# A minibinder for the CinA C-terminal domain: reading the interface change by change

Target, CinA C-terminal domain-containing protein from Bacteria: MLTEKLQKLVEDLSVKLKARGWKLVTAESCTGGGLGFWLTSIPGSSEWFDRGYITYSNNAKIEMLGISFHLLERYGAVSEQVVVEMAENALAQSSVHASIAITGIAGPDGGTSEKPVGYTWIAVAGSGLKTHSECHVFPGDRAWIREQAIFRAIHQLFLMI

Starting binder, a 78-residue minibinder and the first template: SAEELVEAIDGAEDDPDLTDEQLEDLLENARDNPQGAINLLIIYYGSSELDPDDFDYEDPEVLAAIERLIAELERRLQ

Predicted starting complex, target first:
């Protein structure tokens, strides 16, 4: 359980966001709202957290974030192309300053040899920043995979600003 | 760099915020998933300056540093 580590990291990110006057939007799939839950777990988060999109299905990705049907069909929901579009479109729709997107395979089912359980794409976008994307295969069970993805995503934004 | 990774391991306090079960799970996967091992090193030692995406996982020096991490974790389980 990463509770203390996540809270500390969120506190540290909040200092950077407040110093810039920045607000943050999220786009989640496999984490199911957990990213937003941890980001809002500290007091005062309304000063820098704007909103979260929980785009759990492909239809939700299309309808809520305008994700390209073509990209979903060609590359799948767990792909660099889709996660980058999730981050960039969430940012554009919300008119805020930073975004974090996560899509992945939390398991225990749904993995393949090419995209095993734990296979996760993360994207971070922001004003004046080149959009960053990265891929991981997080170990462990469903809960552990989701916690690691959340921690890494927050940490990546923290490193970029 | 591999040197930064080794310094993070050597400079860390000895009280990990992981259970024995979590440490064993890390050890079982570390050689086959070096990026996953670095992810947990960052969480475990609280090193906010390291970025797992900056390492070349084909670099022998990085792989040697990961073997050092594995050896240190094995020692702590005893």
């Amino acid at each position: 359980m990463l509770t203390e580590k996540l809270q500390k990291l969120v506190e540290d990110l909040s200092v950077k966001l407040k110093a810039r006057g920045w607000k943050l939007v999220t786009a989640e799939s496999c984490t199911g709202g957990g990213l937003g839950f941890w980001l809002t777990s500290i007091p005062g988060s309304s000063e820098w957290f704007d909103r979260g999109y929980i785009t759990y299905s492909n239809n939700a990705k299309i309808e809520m974030l305008g994700i390209s049907f073509h990209l979903l069909e060609r590359y799948g929901a767990v792909s660099e192309q889709v996660v980058v579009e999730m981050a960039e479109n969430a940012l554009a729709q919300s008119s805020v300053h930073a975004s974090i997107a996560i899509t992945g395979i939390a398991g225990p089912d749904g993995g393949t040899s090419e995209k095993p359980v734990g296979y996760t794409w993360i994207a971070v976008a922001g004003s004046g920043l080149k959009t960053h994307s990265e891929c991981h295969v997080f170990p462990g069970d469903r809960a552990w995979i989701r916690e690691q993805a959340i921690f890494r995503a927050i940490h990546q934004l923290f490193l970029m600003i | 760099s591999a040197e930064e990774l080794v310094e993070a391991i050597d400079g860390a306090e000895d009280d990990p915020d992981l259970t024995d079960e979590q440490l064993e799970d890390l050890l079982e996967n570390a050689r086959d998933n070096p990026q996953g091992a670095i992810n947990l090193l960052i969480i475990y030692y609280g090193s906010s300056e390291l970025d797992p995406d900056d390492f070349d996982y084909e670099d022998p020096e990085v792989l040697a540093a990961i073997e050092r991490l594995i050896a240190e974790l094995e020692r702590r389980l005893q």

Every structure and every effect on binding described here is computed from models, and none of it has been checked by experiment.

## Helix 1

What is the impact of aspartate 10 to glutamate on the binding strength of this binder?

Prediction: binding strength is about unchanged. Asp10 sits on the binder's helix 1 and has no steady contact with the target, and neither does Glu10. The change keeps the negative charge and only lengthens the side chain, which probably explains the flat result. A few contacts shift elsewhere: the binder's Ile43 and Tyr44 gain packing on the target's Gln148 and Trp144, while Gln35 loses a hydrogen bond to the backbone of Cys135. The variant is not carried forward, so the template keeps Asp10.

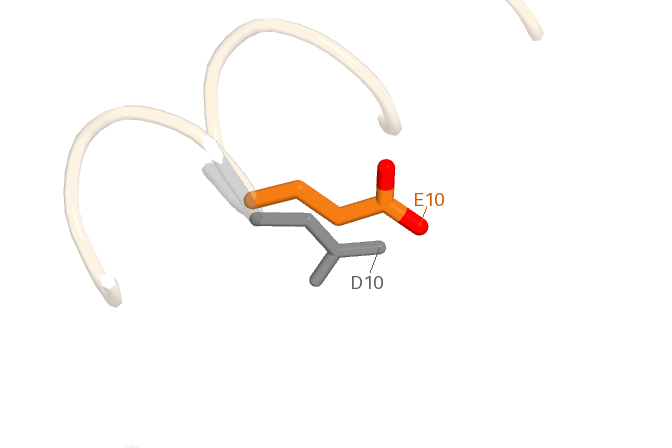
Close-up of aspartate 10 to glutamate, with the old side chain in gray and the new one in orange; no target residue (these are blue) is close enough to be drawn. Here and below, any dashes link polar atoms that lie close in one sampled model; the description keeps to bonds found in a majority of the models.

## The loop after helix 3

Is there any binding benefit from aspartate 51 to leucine?

Prediction: none; it is a liability, with weaker binding expected. In the template, Asp51 lies in the loop after helix 3, where it forms a salt bridge with the target's Arg152 and rests against Leu159. It also sits near Glu134, a like charge. The model cannot place Leu51 reliably, so its contacts can't be read. Leucine carries no charge, so it cannot keep the salt bridge, and that is a likely reason for the loss. The template keeps Asp51.

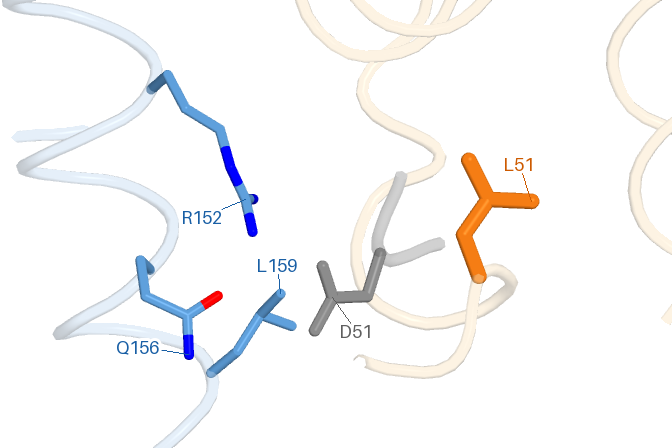
Close-up of aspartate 51 to leucine, laid onto the earlier design's pose, with target residues Arg152, Gln156 and Leu159.

Thinking about serine 48 to isoleucine in the same loop. Is it worth it?

Prediction: probably, yes; a gain in binding is expected. Ser48 offers the target only a hydrogen bond from its backbone to His155. Ile48 keeps that bond and adds packing against the target's Phe151, His155 and Phe158. A larger, nonpolar side chain plausibly suits this largely aromatic patch better than a small polar one. Other contacts move too: Asp15 gains a salt bridge with the target's Lys5, and Gln22 and Leu26 now pack on Trp144, while Asn33, Gln35 and Leu40 each lose a contact. This variant becomes the new template, with Ile48.

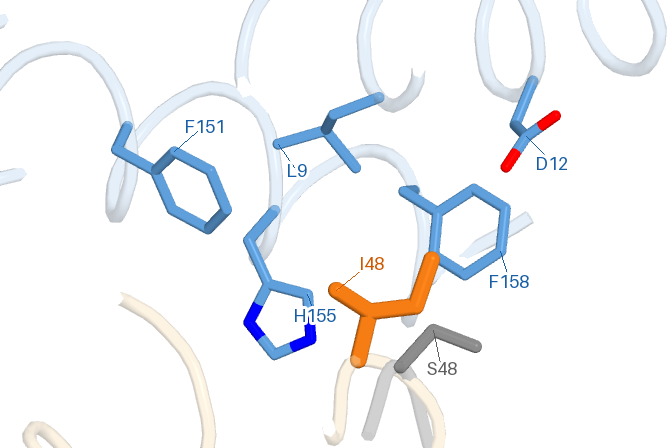
Close-up of serine 48 to isoleucine, with target residues Leu9, Asp12, Phe151, His155 and Phe158.

## The inner face of helix 3

Following isoleucine 42 to valine, how does the binder compare with the template in its binding to the target?

Prediction: it binds comparably. Ile42, on helix 3, packs on the target's His155. Val42 still packs there and also reaches Phe151. Valine is slightly smaller but just as nonpolar, so it can plausibly do the same job. Around it the gains and losses are mixed: Ile48 picks up the target's Leu9 and Asp12, whereas Asn39 loses its hydrogen bond to His136 and Tyr44 loses Leu2 and Gln148. The template keeps Ile42.

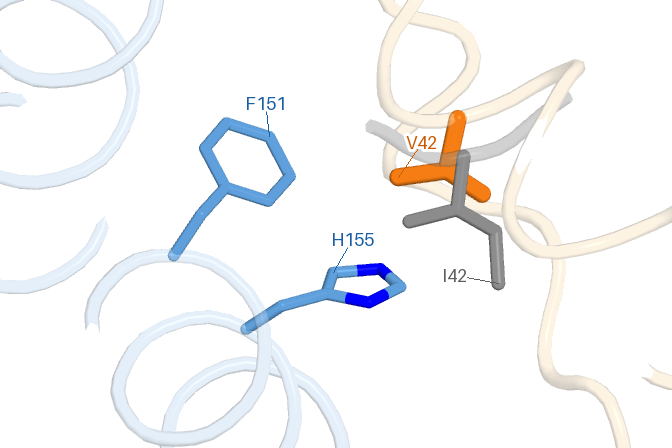
Close-up of isoleucine 42 to valine, with target residues Phe151 and His155.

With the isoleucine 42 to phenylalanine variant, does the binder become less sticky toward the target?

Prediction: yes, far less sticky. Ile42's packing on His155 disappears. What remains at Phe42 is a hydrogen bond from its backbone to the target's Lys5, which owes nothing to the new ring. Phenylalanine is much bulkier than isoleucine, so the likely problem is size. Nearby, Asp15 loses its salt bridge with Lys5, and Leu40 shifts onto Pro139 and Gln148. The template keeps Ile42.

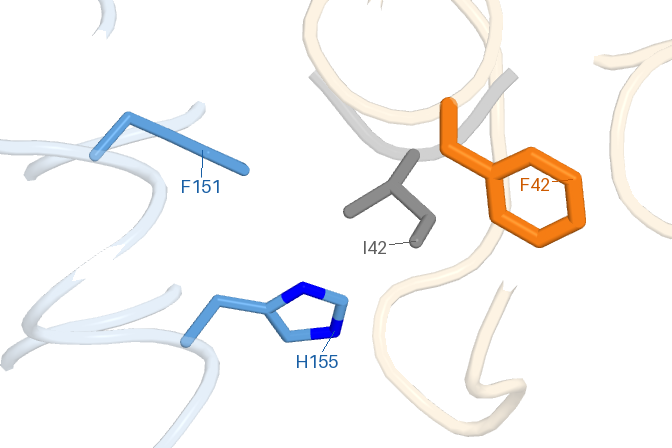
Close-up of isoleucine 42 to phenylalanine, with target residues Phe151 and His155.

What do tyrosine 44 to glutamate and leucine 50 to phenylalanine, made together, do to the binding strength of this binder?

Prediction: binding strength decreases. In the template, Tyr44 on helix 3 packs on the target's Leu2, Trp144 and Gln148 and hydrogen-bonds to Trp144. Glu44 keeps none of this and has only a backbone hydrogen bond to Lys5. Position 50, in the loop, grazes His155 and Leu159 both before and after. Losing an aromatic side chain beside Trp144 is a plausible cause, but the two changes came together and this variant cannot divide the blame. The template keeps Tyr44 and Leu50.

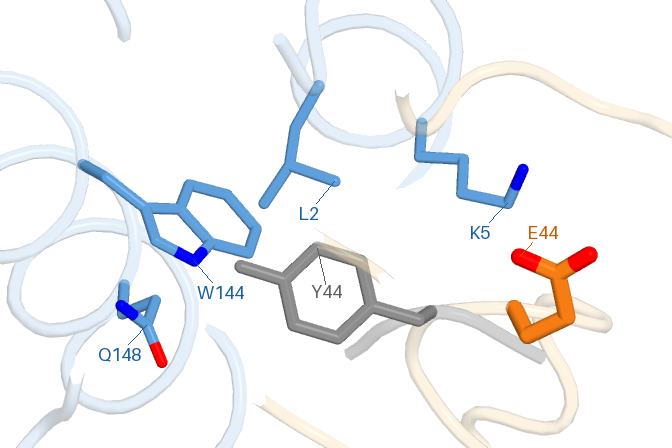
Close-up of tyrosine 44 to glutamate, from the variant that also changes leucine 50, with target residues Leu2, Lys5, Trp144 and Gln148.

Is there any binding benefit from tyrosine 44 to asparagine, made alone?

Prediction: no; binding is expected to weaken. Asn44, like Glu44, gives up the contacts with Leu2, Trp144 and Gln148 and keeps a backbone hydrogen bond to Lys5. Asparagine is uncharged, so negative charge cannot be the reason here; the missing aromatic bulk is the likelier one. Extra packing by Ile42 on Phe151, and by Ile48 on the target's Leu9 and Asp12, does not make up for it. The template keeps Tyr44.

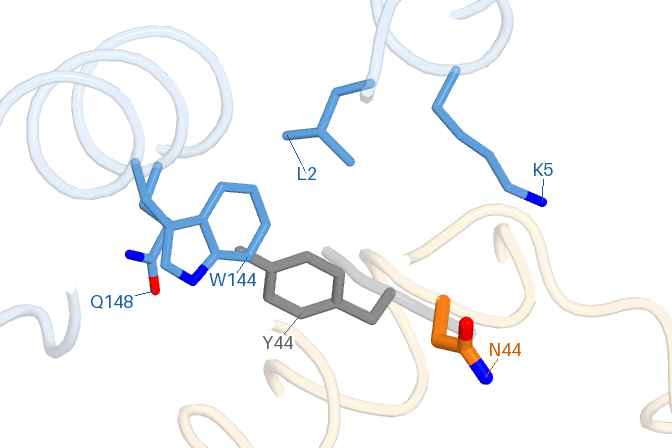
Close-up of tyrosine 44 to asparagine, with target residues Leu2, Lys5, Trp144 and Gln148.

## Proline 52 and the two ends of helix 3

Thinking about proline 52 to valine in the loop. Is it worth it?

Prediction: probably not; binding is expected to fall. Pro52 packs on the target's Arg152, and Val52 makes only slight contact with it. Valine is also nonpolar, so polarity is not the issue. Proline restricts the backbone in a way valine does not, and the loop may rely on that, though the contacts cannot show it. Elsewhere, Asn39 loses its hydrogen bond to His136 and Tyr44 loses Leu2, while Ile42 gains Phe151. The template keeps Pro52.

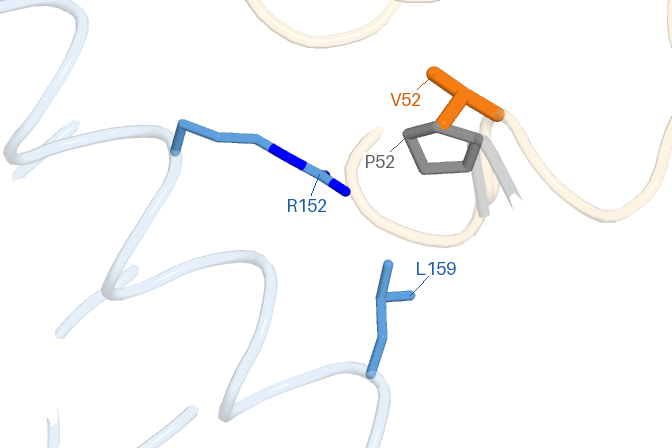
Close-up of proline 52 to valine, with target residues Arg152 and Leu159.

Following glutamine 35 to isoleucine, how does the binder compare with the template?

Prediction: it binds worse. Gln35 is at the start of helix 3 and, in this template, lightly touches the target's Cys135 and His136. Ile35 makes no steady contact at all. Glutamine's side chain can hydrogen-bond and isoleucine's cannot, which may matter beside a polar histidine. Tyr44 also loses its packing on Leu2 and Gln148, so the damage may not be purely local. The template keeps Gln35.

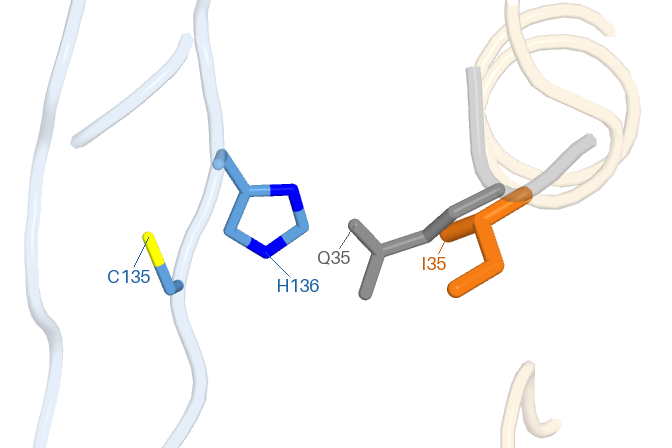
Close-up of glutamine 35 to isoleucine, with target residues Cys135 and His136.

With isoleucine 43 to leucine and aspartate 51 to glutamate together, does the binder become less sticky toward the target?

Prediction: yes, less sticky. Yet the contacts at both positions look the same: residue 43, on helix 3, packs on the target's Leu2 and Phe151 before and after, and residue 51, in the loop, packs on Leu159 before and after. Both changes are conservative, one keeping a nonpolar side chain and the other a negative charge. The visible losses are elsewhere, at Asn39 and Tyr44. These contacts do not say which change is responsible. The template keeps Ile43 and Asp51.

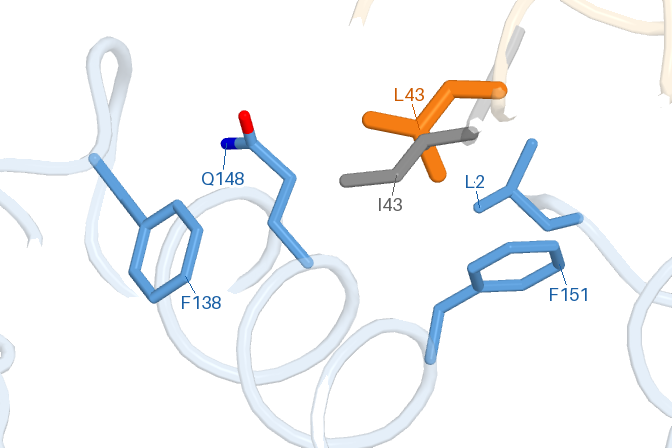
Close-up of isoleucine 43 to leucine, from the variant that also changes aspartate 51, with target residues Leu2, Phe138, Gln148 and Phe151.

What is the impact of isoleucine 42 to aspartate and isoleucine 48 to histidine, made together, on binding strength?

Prediction: binding strength drops sharply. In the template, Ile42 packs on the target's His155, and Ile48 packs on Phe151, His155 and Phe158. For the variant, the model gives no trustworthy placement of either new residue. Swapping two nonpolar side chains for a charged one and a polar one plausibly spoils a greasy patch, but the pair cannot be separated. The template keeps both isoleucines.

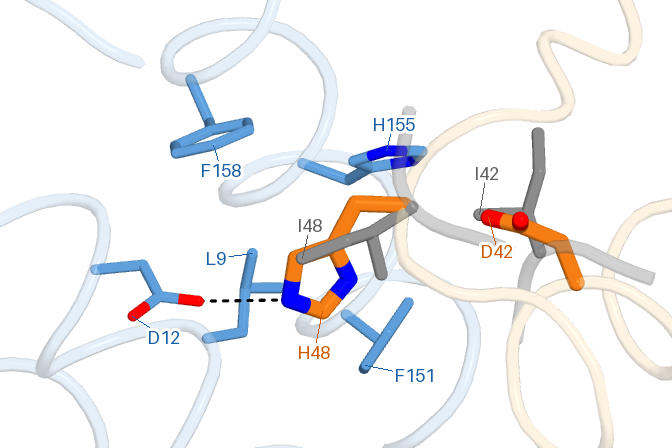
Close-up of isoleucine 42 to aspartate and isoleucine 48 to histidine, with target residues Leu9, Asp12, Phe151, His155 and Phe158.

Is there any binding benefit from proline 52 to aspartate?

Prediction: none; it is a serious liability, with much weaker binding expected. Pro52's packing on Arg152 cannot be traced in the variant, because Asp52 has no dependable position in the model. An acid near the target's arginine might look attractive on charge alone, but that attraction evidently does not rescue the variant. Losing proline's restricted backbone remains a possible reason. The template keeps Pro52.

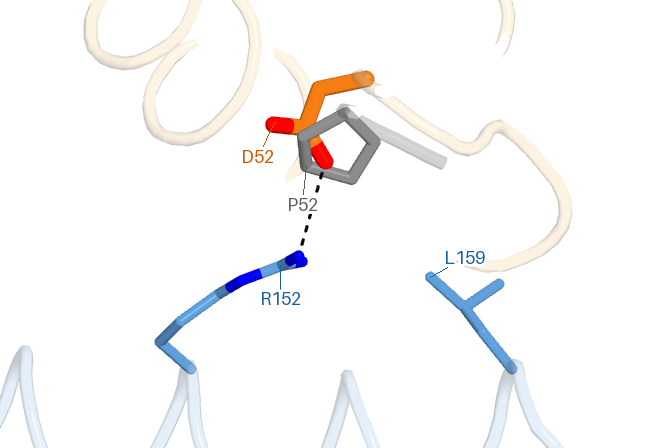
Close-up of proline 52 to aspartate, with target residues Arg152 and Leu159.

## Tyrosine 45 on helix 3

Thinking about tyrosine 45 to serine. Is it worth it?

Prediction: very probably, yes; a large gain in binding is expected. Tyr45 has no steady contact with the target, and Ser45 only grazes Lys5. The change removes a big aromatic side chain that was contributing no visible contact, so little is given up, but that does not account for the size of the gain. Elsewhere, Asn33 regains its hydrogen bond to the backbone of Val137 and Leu40 packs on Pro139 and Trp144, while Asp15, Gln22 and Leu26 lose their contacts. This variant becomes the new template, with Ser45 and Ile48.

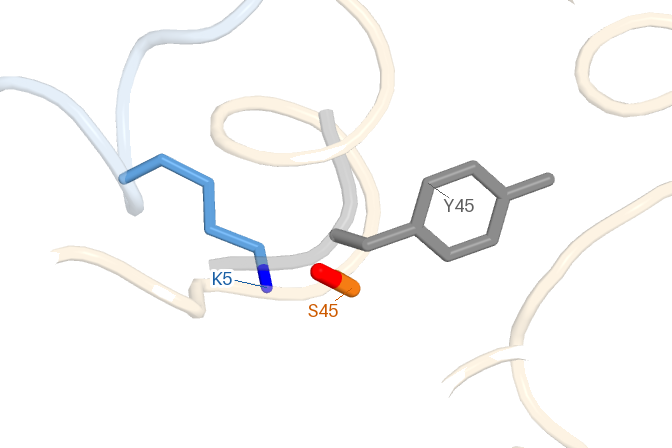
Close-up of tyrosine 45 to serine, with target residue Lys5.

## The patch around His155 and Arg152

Following isoleucine 48 to valine, how does the binder compare with the template?

Prediction: it binds comparably. Val48 keeps the backbone hydrogen bond to the target's His155 and still packs on that residue, but the packing on Phe158 is no longer seen. Valine remains nonpolar and is only a little smaller, which probably explains why so little changes. The template keeps Ile48.

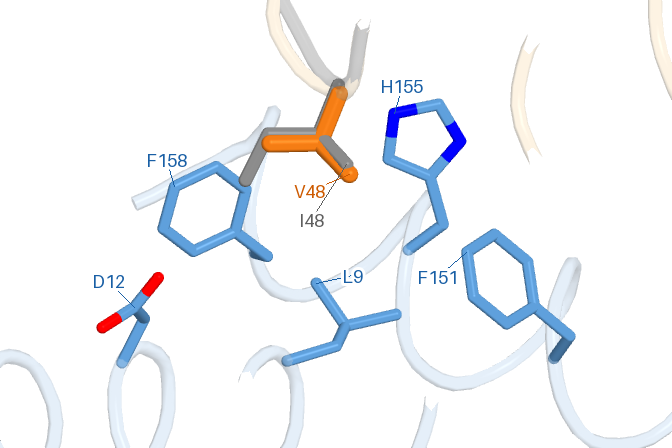
Close-up of isoleucine 48 to valine, with target residues Leu9, Asp12, Phe151, His155 and Phe158.

With the isoleucine 48 to alanine variant, does the binder become less sticky toward the target?

Prediction: yes, far less sticky. Ala48 keeps the backbone hydrogen bond to His155, but the packing on His155 and Phe158 is gone. Alanine is nonpolar too, so the likely shortfall is size: its side chain is too small to fill the space. The template keeps Ile48.

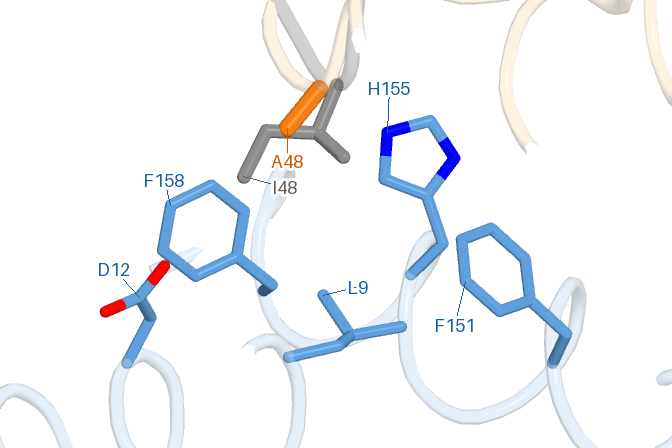
Close-up of isoleucine 48 to alanine, with target residues Leu9, Asp12, Phe151, His155 and Phe158.

What do isoleucine 42 to valine and isoleucine 48 to valine, made together, do to binding strength?

Prediction: binding strength increases. The contacts do not explain why. Val42 packs on the target's Phe151 and His155, as Ile42 does, and Val48 keeps both the backbone hydrogen bond to His155 and the packing on His155 and Phe158. Two contacts elsewhere are even lost, Leu40 with Pro139 and Pro52 with Arg152. The gain belongs to the pair, since neither change can be credited alone. This variant becomes the new template, with Val42, Ser45 and Val48.

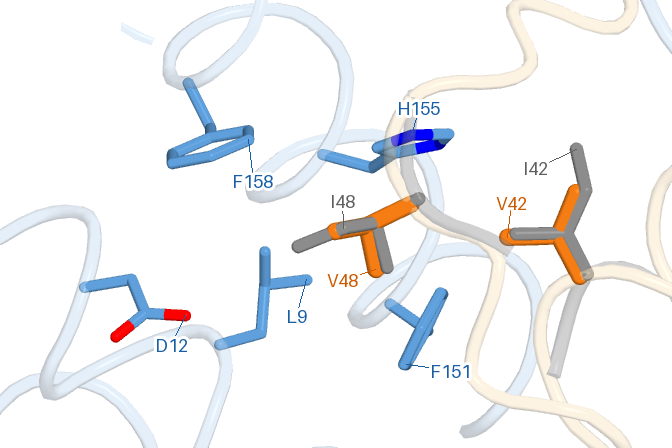
Close-up of isoleucine 42 to valine and isoleucine 48 to valine, with target residues Leu9, Asp12, Phe151, His155 and Phe158.

Is there any binding benefit from proline 52 to glutamate?

Prediction: none; binding is expected to be far weaker. This is a useful surprise, because Glu52 gains what looks like a good contact: it packs on the target's Arg152 and forms a salt bridge with it, where Pro52 only brushes Arg152 and His155. Meanwhile Val42 loses its packing on Phe151 and His155. One plausible reading is that the new salt bridge comes at the expense of the nonpolar patch. The template keeps Pro52.

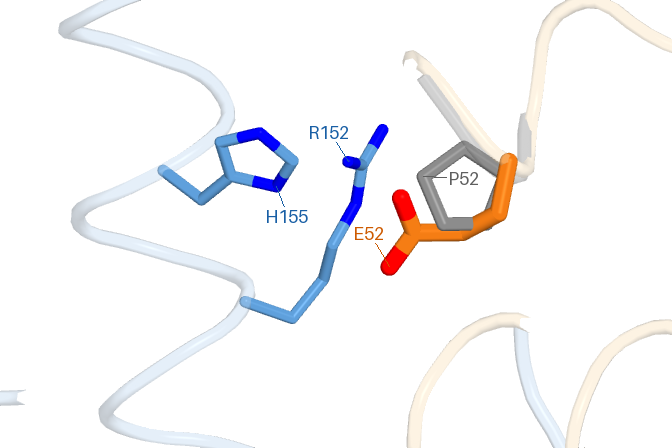
Close-up of proline 52 to glutamate, with target residues Arg152 and His155.

## The best design

The best design overall is the last template. It differs from the start at three positions: isoleucine 42 to valine, tyrosine 45 to serine, and serine 48 to valine, the last reached by way of isoleucine. Its binding is predicted to be far stronger than the starting binder's.

Final binder: SAEELVEAIDGAEDDPDLTDEQLEDLLENARDNPQGAINLLVIYSGSVELDPDDFDYEDPEVLAAIERLIAELERRLQ

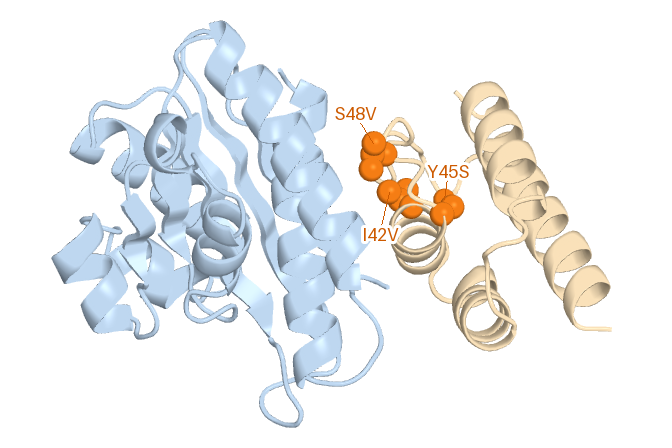
The whole final complex, with the target in pale blue, the binder in pale orange, and the side chains that differ from the start as orange spheres.

## What this target wants from a binder

The heart of the modeled interface is a nonpolar and aromatic patch on the target, formed by Phe151, His155 and Phe158. The predictions favor medium-sized, branched, nonpolar side chains facing it at positions 42 and 48. Isoleucine and valine both serve there, and valine at both positions together is best. Phenylalanine at 42 is predicted to be too much, and serine or alanine at 48 too little. Aspartate at 42 with histidine at 48 fares very badly, though only as a pair.

Next to this patch, position 44 favors tyrosine, which packs on the target's Trp144; asparagine alone weakens predicted binding. Position 45 favors small, polar serine over tyrosine, for reasons the contacts leave open.

At the edges, polar side chains suit the target's strand residues. Gln35 meets His136, and isoleucine is a poor substitute. Asn39 also hydrogen-bonds to His136, and Asn33 to the backbone of Val137, but neither was varied. In the loop, the predictions favor an acid at 51 to pair with Arg152. Leucine there is worse, while glutamate was tried only alongside a change at 43, so its own effect is unknown.

Position 52 favors proline over valine, aspartate and glutamate. The glutamate result carries the broadest caution: a new salt bridge is no bargain if contacts in the central patch are lost with it.